An arginine beside a mostly hydrophobic helical patch is the most distinctive residue of this site, which belongs to an ArsR/SmtB family transcription factor from the Bacillus cereus group. The binder was an 83-residue helical miniprotein. Every structure and binding outcome here was predicted, and none came from experiment.

Target: MKGKEKKMNTKGSNIKVAIEDLEMIRTLSHPVRMQIAVELTLHTEYHVADLMGILDLPQADVSTALKYLRGKNIVAFRQEGQRRYYRLNNEKIRKIVEILI

Starting binder: SSSSSFFKGLSKSTQERYIEAILLAFILLIKELYEESGSSSESFSEALEALFDVVKDEFLEDYGIDDDEFEKLFKKAIKKAMS

Predicted complex (target, then binder):
Amino acid sequence: MKGKEKKMNTKGSNIKVAIEDLEMIRTLSHPVRMQIAVELTLHTEYHVADLMGILDLPQADVSTALKYLRGKNIVAFRQEGQRRYYRLNNEKIRKIVEILI
Amino acid sequence: SSSSSFFKGLSKSTQERYIEAILLAFILLIKELYEESGSSSESFSEALEALFDVVKDEFLEDYGIDDDEFEKLFKKAIKKAMS
């Protein structure tokens, strides 16, 4: 096998199930992104400043990771005034984290 | 880069156990998905190869583990998942 994911082809449906699952898993192969997923599994929502304190990281690093996870639909946020409160938005990611912890 | 200071502060053996635990969690999710689909053991083996190929470079770069160490931990995680 050349390392290409084998797609399951169903009639007129999303044939990327295996590729999407693998891309989602690849996203968690980064320590900061994994830690964010863990924290959002353990606690429903966090603002960026909360994650900065928990992770002991500067705002730029946390914001970059959140932007990446949001672009992959792994996290979502609600706006409350000037603050964004991030939550985990993917049940397969939640399963991975629950196995890990 | 944006590596977690938490992970970098761990001892080498603790880093390896953490990486192995992550890989085990990934393998167990893949196993669950393919068992639900009724996939053959050949199909599962191919999924594990794909998993290895997809995540290896990320672990080498972001967790700072070399190729031989990663392969060793991945194989250990497979053994745990299959036991």
């Amino acid at each position: 096998m050349k390392g290409k994911e084998k797609k399951m082809n169903t009639k007129g449906s999303n044939i990327k199930v295996a590729i999407e699952d693998l891309e989602m898993i690849r996203t968690l192969s980064h320590p900061v992104r994994m830690q964010i997923a863990v924290e959002l599994t353990l606690h429903t929502e966090y603002h960026v400043a909360d994650l900065m304190g928990i992770l002991d990281l500067p705002q730029a690093d946390v914001s970059t990771a959140l932007k990446y996870l949001r672009g992959k639909n792994i996290v979502a946020f609600r706006q409350e005034g000037q603050r964004r409160y991030y939550r985990l938005n993917n049940e397969k990611i939640r399963k991975i984290v629950e196995i890990l912890i | 880069s944006s590596s977690s200071s938490f992970f970098k502060g761990l001892s080498k053996s603790t880093q390896e156990r953490y990486i192995e635990a992550i890989l085990l969690a990934f393998i167990l999710l893949i196993k669950e998905l393919y068992e639900e689909s009724g996939s053959s053991s050949e199909s599962f083996s191919e999924a594990l190869e794909a998993l290895f190929d997809v995540v290896k470079d990320e672990f080498l770069e972001d967790y700072g583990i070399d190729d031989d160490e990663f392969e060793k931990l991945f194989k250990k995680a497979i053994k745990k998942a299959m036991s």

That arginine, R26, began in a salt bridge with binder E58. Binder helix 2 lay across target I25, L28, M34, I96, I99 and L100, while helix 3 covered L22, R26 and S29 to P31.

The first candidate changed Y to V at position 34, and its predicted association was favored over the start. The tyrosine had only grazed target A18 and the valine found no steady partner, so local contacts don't explain the gain, though binder Y18 and L29 picked up target L100 and I25. This became the working design.

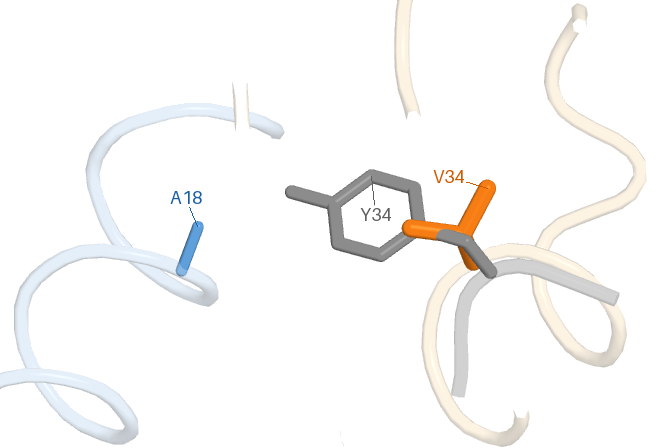
Y to V at position 34 near target A18, with the old side chain gray, the new one orange and target residues blue. These views use one predicted model apiece and draw its polar contacts as dashes; the discussion ignores those that don't recur across predictions.

With S to D at position 43, predicted binding was essentially unchanged. Neither residue held a target contact from this spot on helix 3, and binder Y18 left target L100 at no evident cost. The working design stayed.

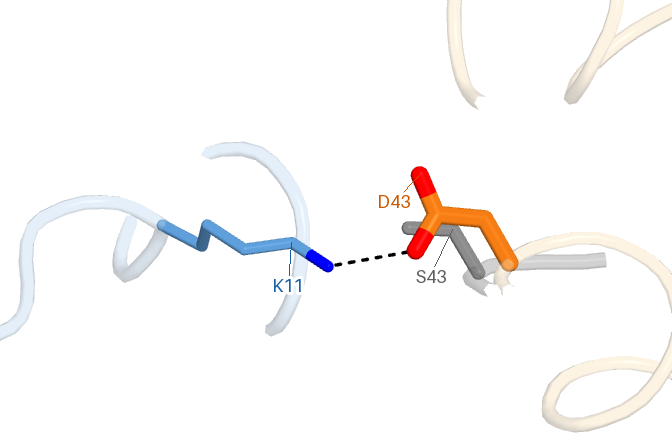
S to D at position 43, with target K11.

The variant with V to Q at position 55 looked like a far worse binder in the model. The helix 3 valine had lightly brushed target I25, R26 and S29, yet with glutamine no reliable complex emerged. A longer polar side chain may fit badly here or unsettle the binder's own packing.

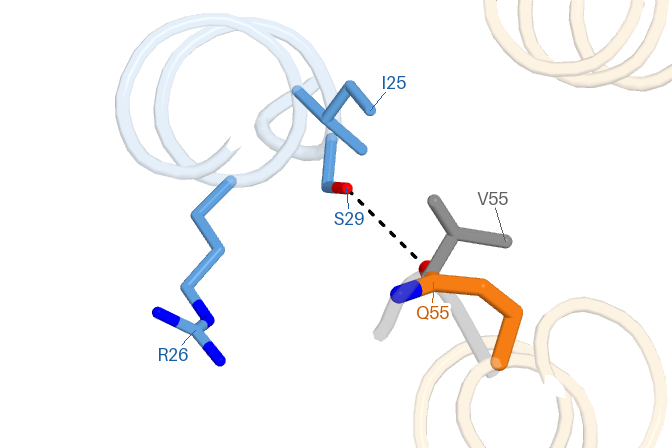
V to Q at position 55, with target I25, R26 and S29.

For L to Q at position 51, the expected effect on affinity was severely detrimental. The leucine had rested against target L22, and the variant could not be placed with confidence. Putting an amide into a hydrophobic contact was the likely problem, and both glutamines were dropped.

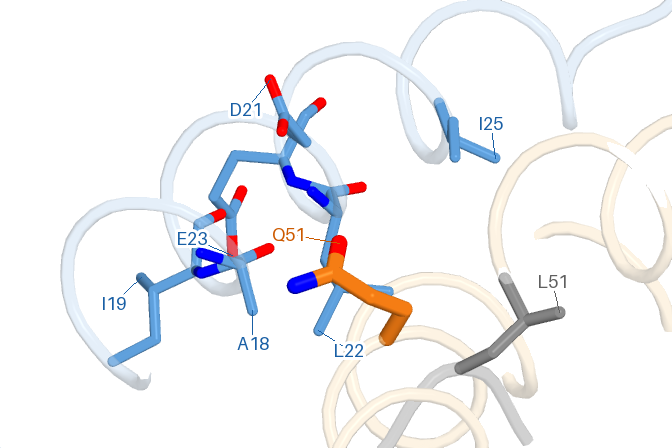
L to Q at position 51, overlaid on the earlier pose, with target residues including L22 and I25.

With Y to R at position 18, predicted association was on par with the working design. This helix 2 position lost target L100 and the binder shifted, gaining contacts with target V17, P31 and Q35 while its Y63 left S29 and H30. Those changes may have cancelled, and the arginine was not kept.

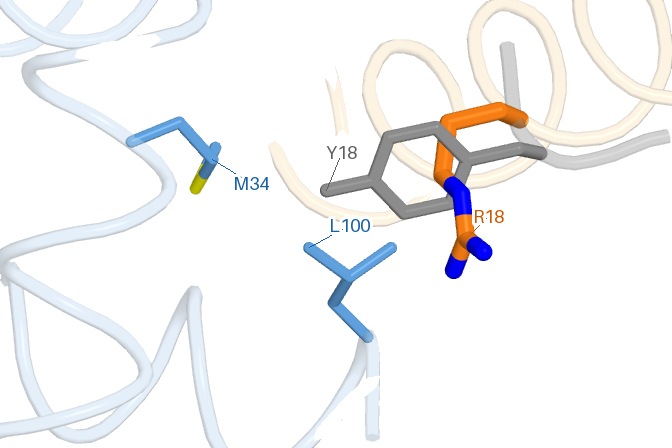
Y to R at position 18, with target M34 and L100.

Next came L to F at position 29, S to E at position 37 and E to D at position 58, and computed binding improved. The leucine had touched target I25 and I96, and the larger ring also reached M24, K92 and K95. Position 37 had no steady partner either way, while the shorter D58 gave up target S29 but held the salt bridge to R26. The ring's wider coverage is a plausible cause, but no mutation was isolated. All three entered the working design.

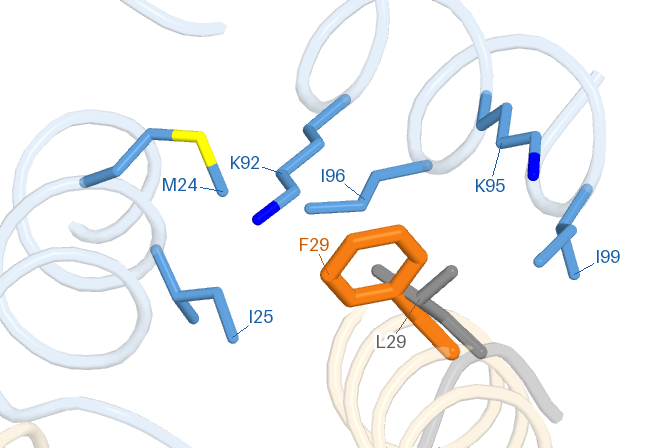
L to F at position 29, with target M24, I25, K92, K95, I96 and I99.

A candidate with S to M at position 1, A to G at position 25 and E to Q at position 32 looked like a worse binder in the prediction. Position 1 lost a faint contact with target D61, glycine loosened the fit against I99 and L100, and neutral Q32 gave up the salt bridge to K95. Either of the latter two could have hurt, and the set was discarded.

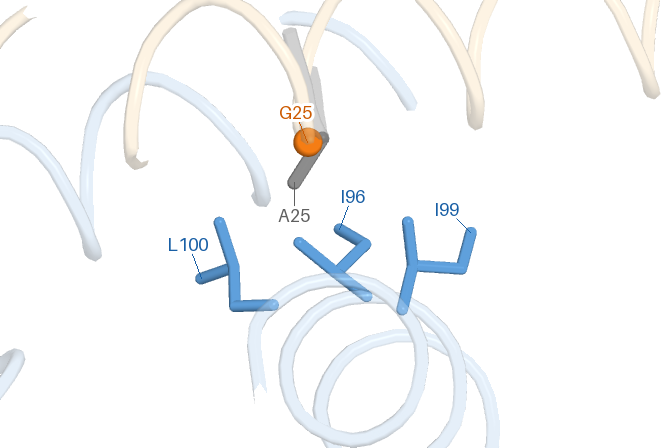
A to G at position 25, with target I96, I99 and L100.

Taken alone, A to G at position 25 had a strongly detrimental effect on predicted affinity and was also discarded. The alanine's methyl had nestled against target I99 and L100, which glycine hardly reached, and binder I22 lost L100 too. Glycine probably left a gap and weakened the helix, outweighing a new salt bridge from binder E36 to target K95. The contacts don't say why it fared worse alone.

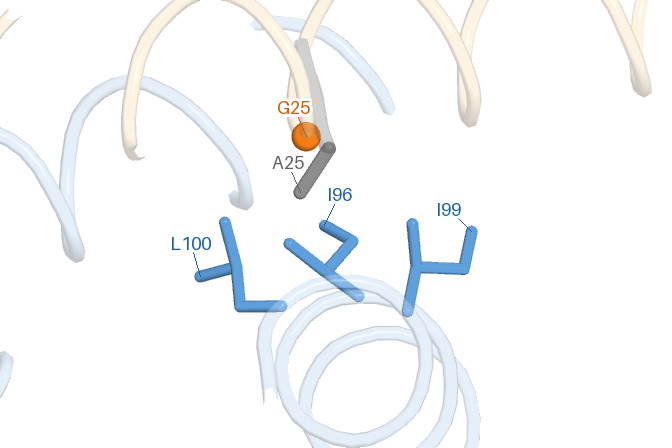
A to G at position 25 as a single mutation, with target I96, I99 and L100.

For V to M at position 34, modelled association matched the working design. Neither side chain engaged the target steadily, so the earlier gain apparently did not need valine specifically. Valine stayed.

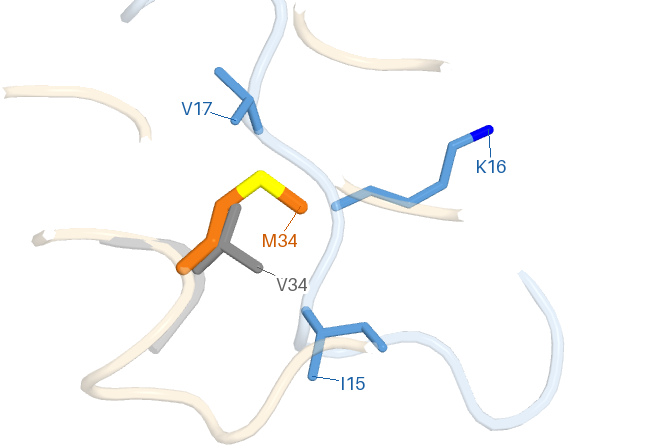
V to M at position 34, with target I15, K16 and V17.

With F to W at position 26, F to H at position 29 and L to F at position 33, predicted binding deteriorated sharply. Binder F26 had sat among target I25, L28, M34 and I96, with F29 covering the adjoining surface and L33 against D21. No trustworthy arrangement remained, perhaps through crowding and added polarity at the center, and the set was rejected.

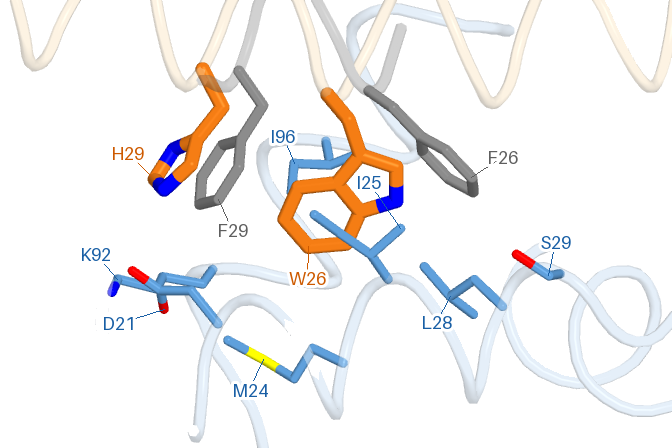
F to W at position 26 and F to H at position 29, with target residues including M24, I25, L28 and I96.

The variant with L to I at position 33, D to F at position 58 and F to L at position 59 looked far weaker in the model. I33 still met target D21. F58 lay against target R26 and S29 but could not form the salt bridge, L59 scarcely reached S29, and the binder shifted, its D62 leaving H30. The lost charge pair is one suspect among several, and nothing was kept.

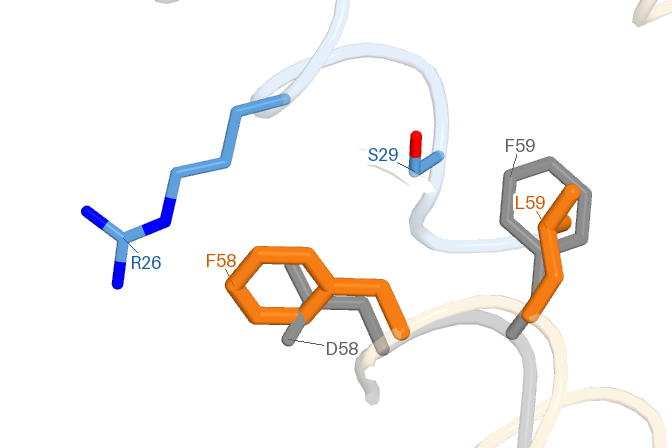
D to F at position 58 and F to L at position 59, with target R26 and S29.

The expected effect of Y to F at position 18, A to G at position 21 and Y to N at position 63 was very unfavorable. Positions 18 and 21 only skimmed target L100 before and after. The Y63 ring had covered target S29, H30 and P31, whereas asparagine offered a hydrogen bond to the S29 backbone, and the binder moved. That trade or a more flexible helix 2 could explain the result, and the working design stood.

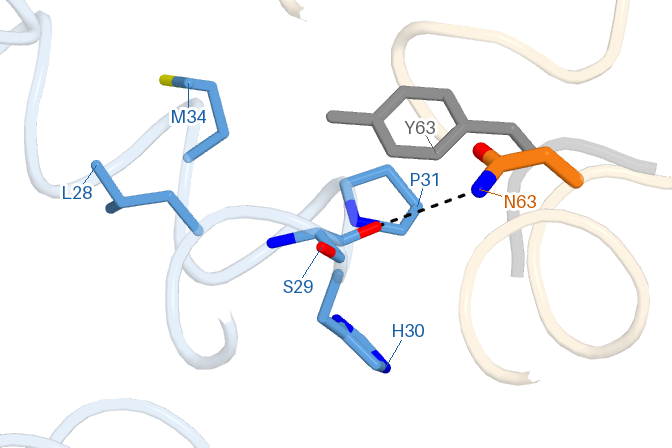
Y to N at position 63, with target residues including S29, H30 and P31.

With S to M at position 1, F to Q at position 6 and D to G at position 62, computed association was level with the working design. Position 1 left target D61, position 6 left Q35, and position 62 kept only a light touch on H30 and P31. These contacts seemed dispensable, but the mutations were not adopted.

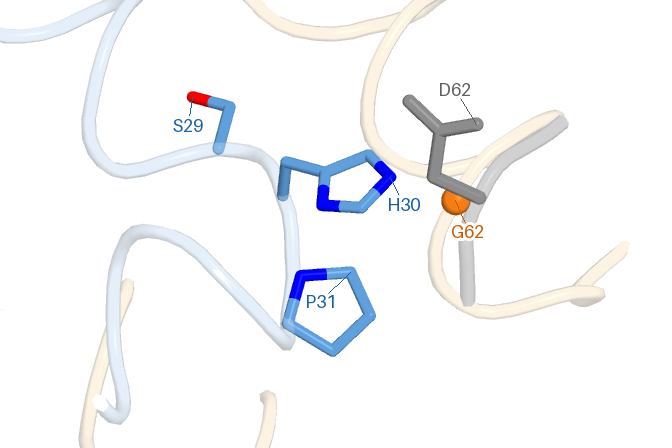
D to G at position 62, with target S29, H30 and P31.

After A to V at position 50, predicted binding held steady. Valine pressed on target M8 and L22, where alanine had just grazed L22, but binder L51 lost L22 and F29 and D58 also shed contacts. The extra bulk seemed to trade one contact for another, so alanine remained.

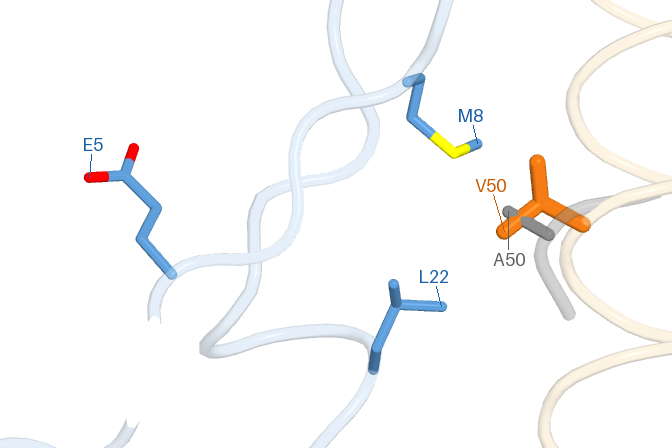
A to V at position 50, with target E5, M8 and L22.

A candidate with S to K at position 2, A to V at position 21 and F to G at position 59 looked like a much poorer binder in the prediction. Position 2 lost faint contacts with target L57 and D61, and position 21 still only skimmed L100. Glycine largely uncovered target S29, and binder I22 and F29 lost hydrophobic contacts. Removing the ring may have undermined helix 3, though that was not isolated. The set was dropped.

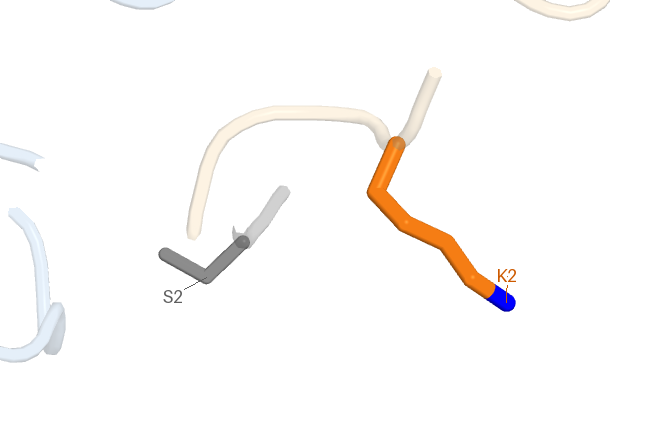
S to K at position 2, with the old binder overlaid on the new pose and no target residue close enough to draw.

Combining S to V at position 5, A to W at position 25 and L to W at position 28 was highly detrimental to expected affinity. Binder S5 had brushed target L55 and D56, A25 had fitted against I99 and L100, and L28 against I99. The variant had no credible placement, plausibly because two tryptophans overfilled a close fit, and was set aside.

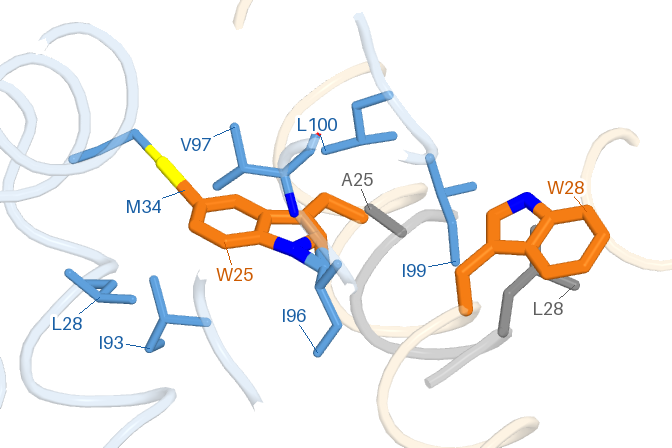
A to W at position 25 and L to W at position 28, with target residues including I96, I99 and L100.

With F to Y at position 29, E to F at position 46 and F to Y at position 52, predicted association was comparable to the working design. Y29 hydrogen-bonded to target D21, kept K95 and I96 and reached I99, but left M24, I25 and K92. F46 found target T10, and position 52 stayed out of contact. With no net gain, the working design stayed.

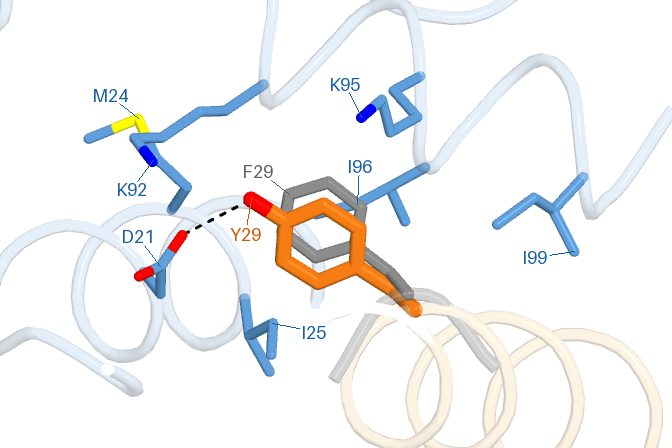
F to Y at position 29, with target residues including D21, K95, I96 and I99.

The best design overall carried V34, F29, E37 and D58. It had a confidently modelled interface and was predicted to bind better than the start.

Final binder: SSSSSFFKGLSKSTQERYIEAILLAFILFIKELVEEEGSSSESFSEALEALFDVVKDDFLEDYGIDDDEFEKLFKKAIKKAMS

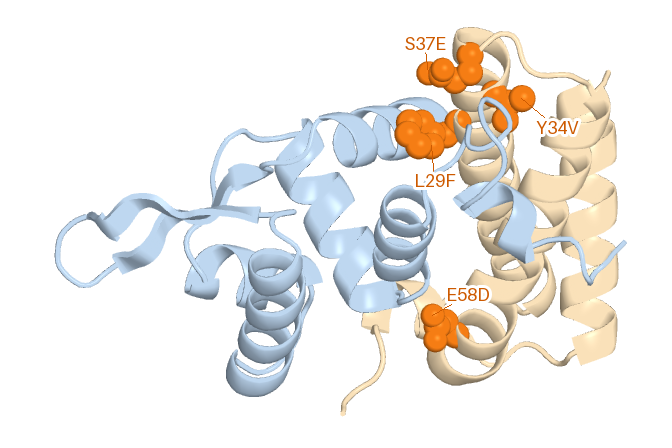
The whole final complex, target pale blue and binder pale orange, with side chains that differ from the start as orange spheres.

For this target, the predictions favor a hydrophobic helix 2 face, with binder I22, F26, L28 and an aromatic F or Y at position 29 covering the patch from target I25 to L100, and a small alanine at position 25 against I99 and L100. On helix 3 they favor nonpolar L51 and V55 near target L22 and I25, an acid at position 58 for R26, and rings at positions 59 and 63 over S29 to P31. Binder E32 suits target K95. The support for the acids and rings is less direct, since it came from combined mutations.

The clearest things to avoid are glycine at binder position 25 and glutamine at position 51 or 55, and sets that crowded tryptophan into the center also fared badly. Positions 6, 18, 43, 50 and 62 tolerated change without a predicted gain, while position 34 did better with valine or methionine than with tyrosine.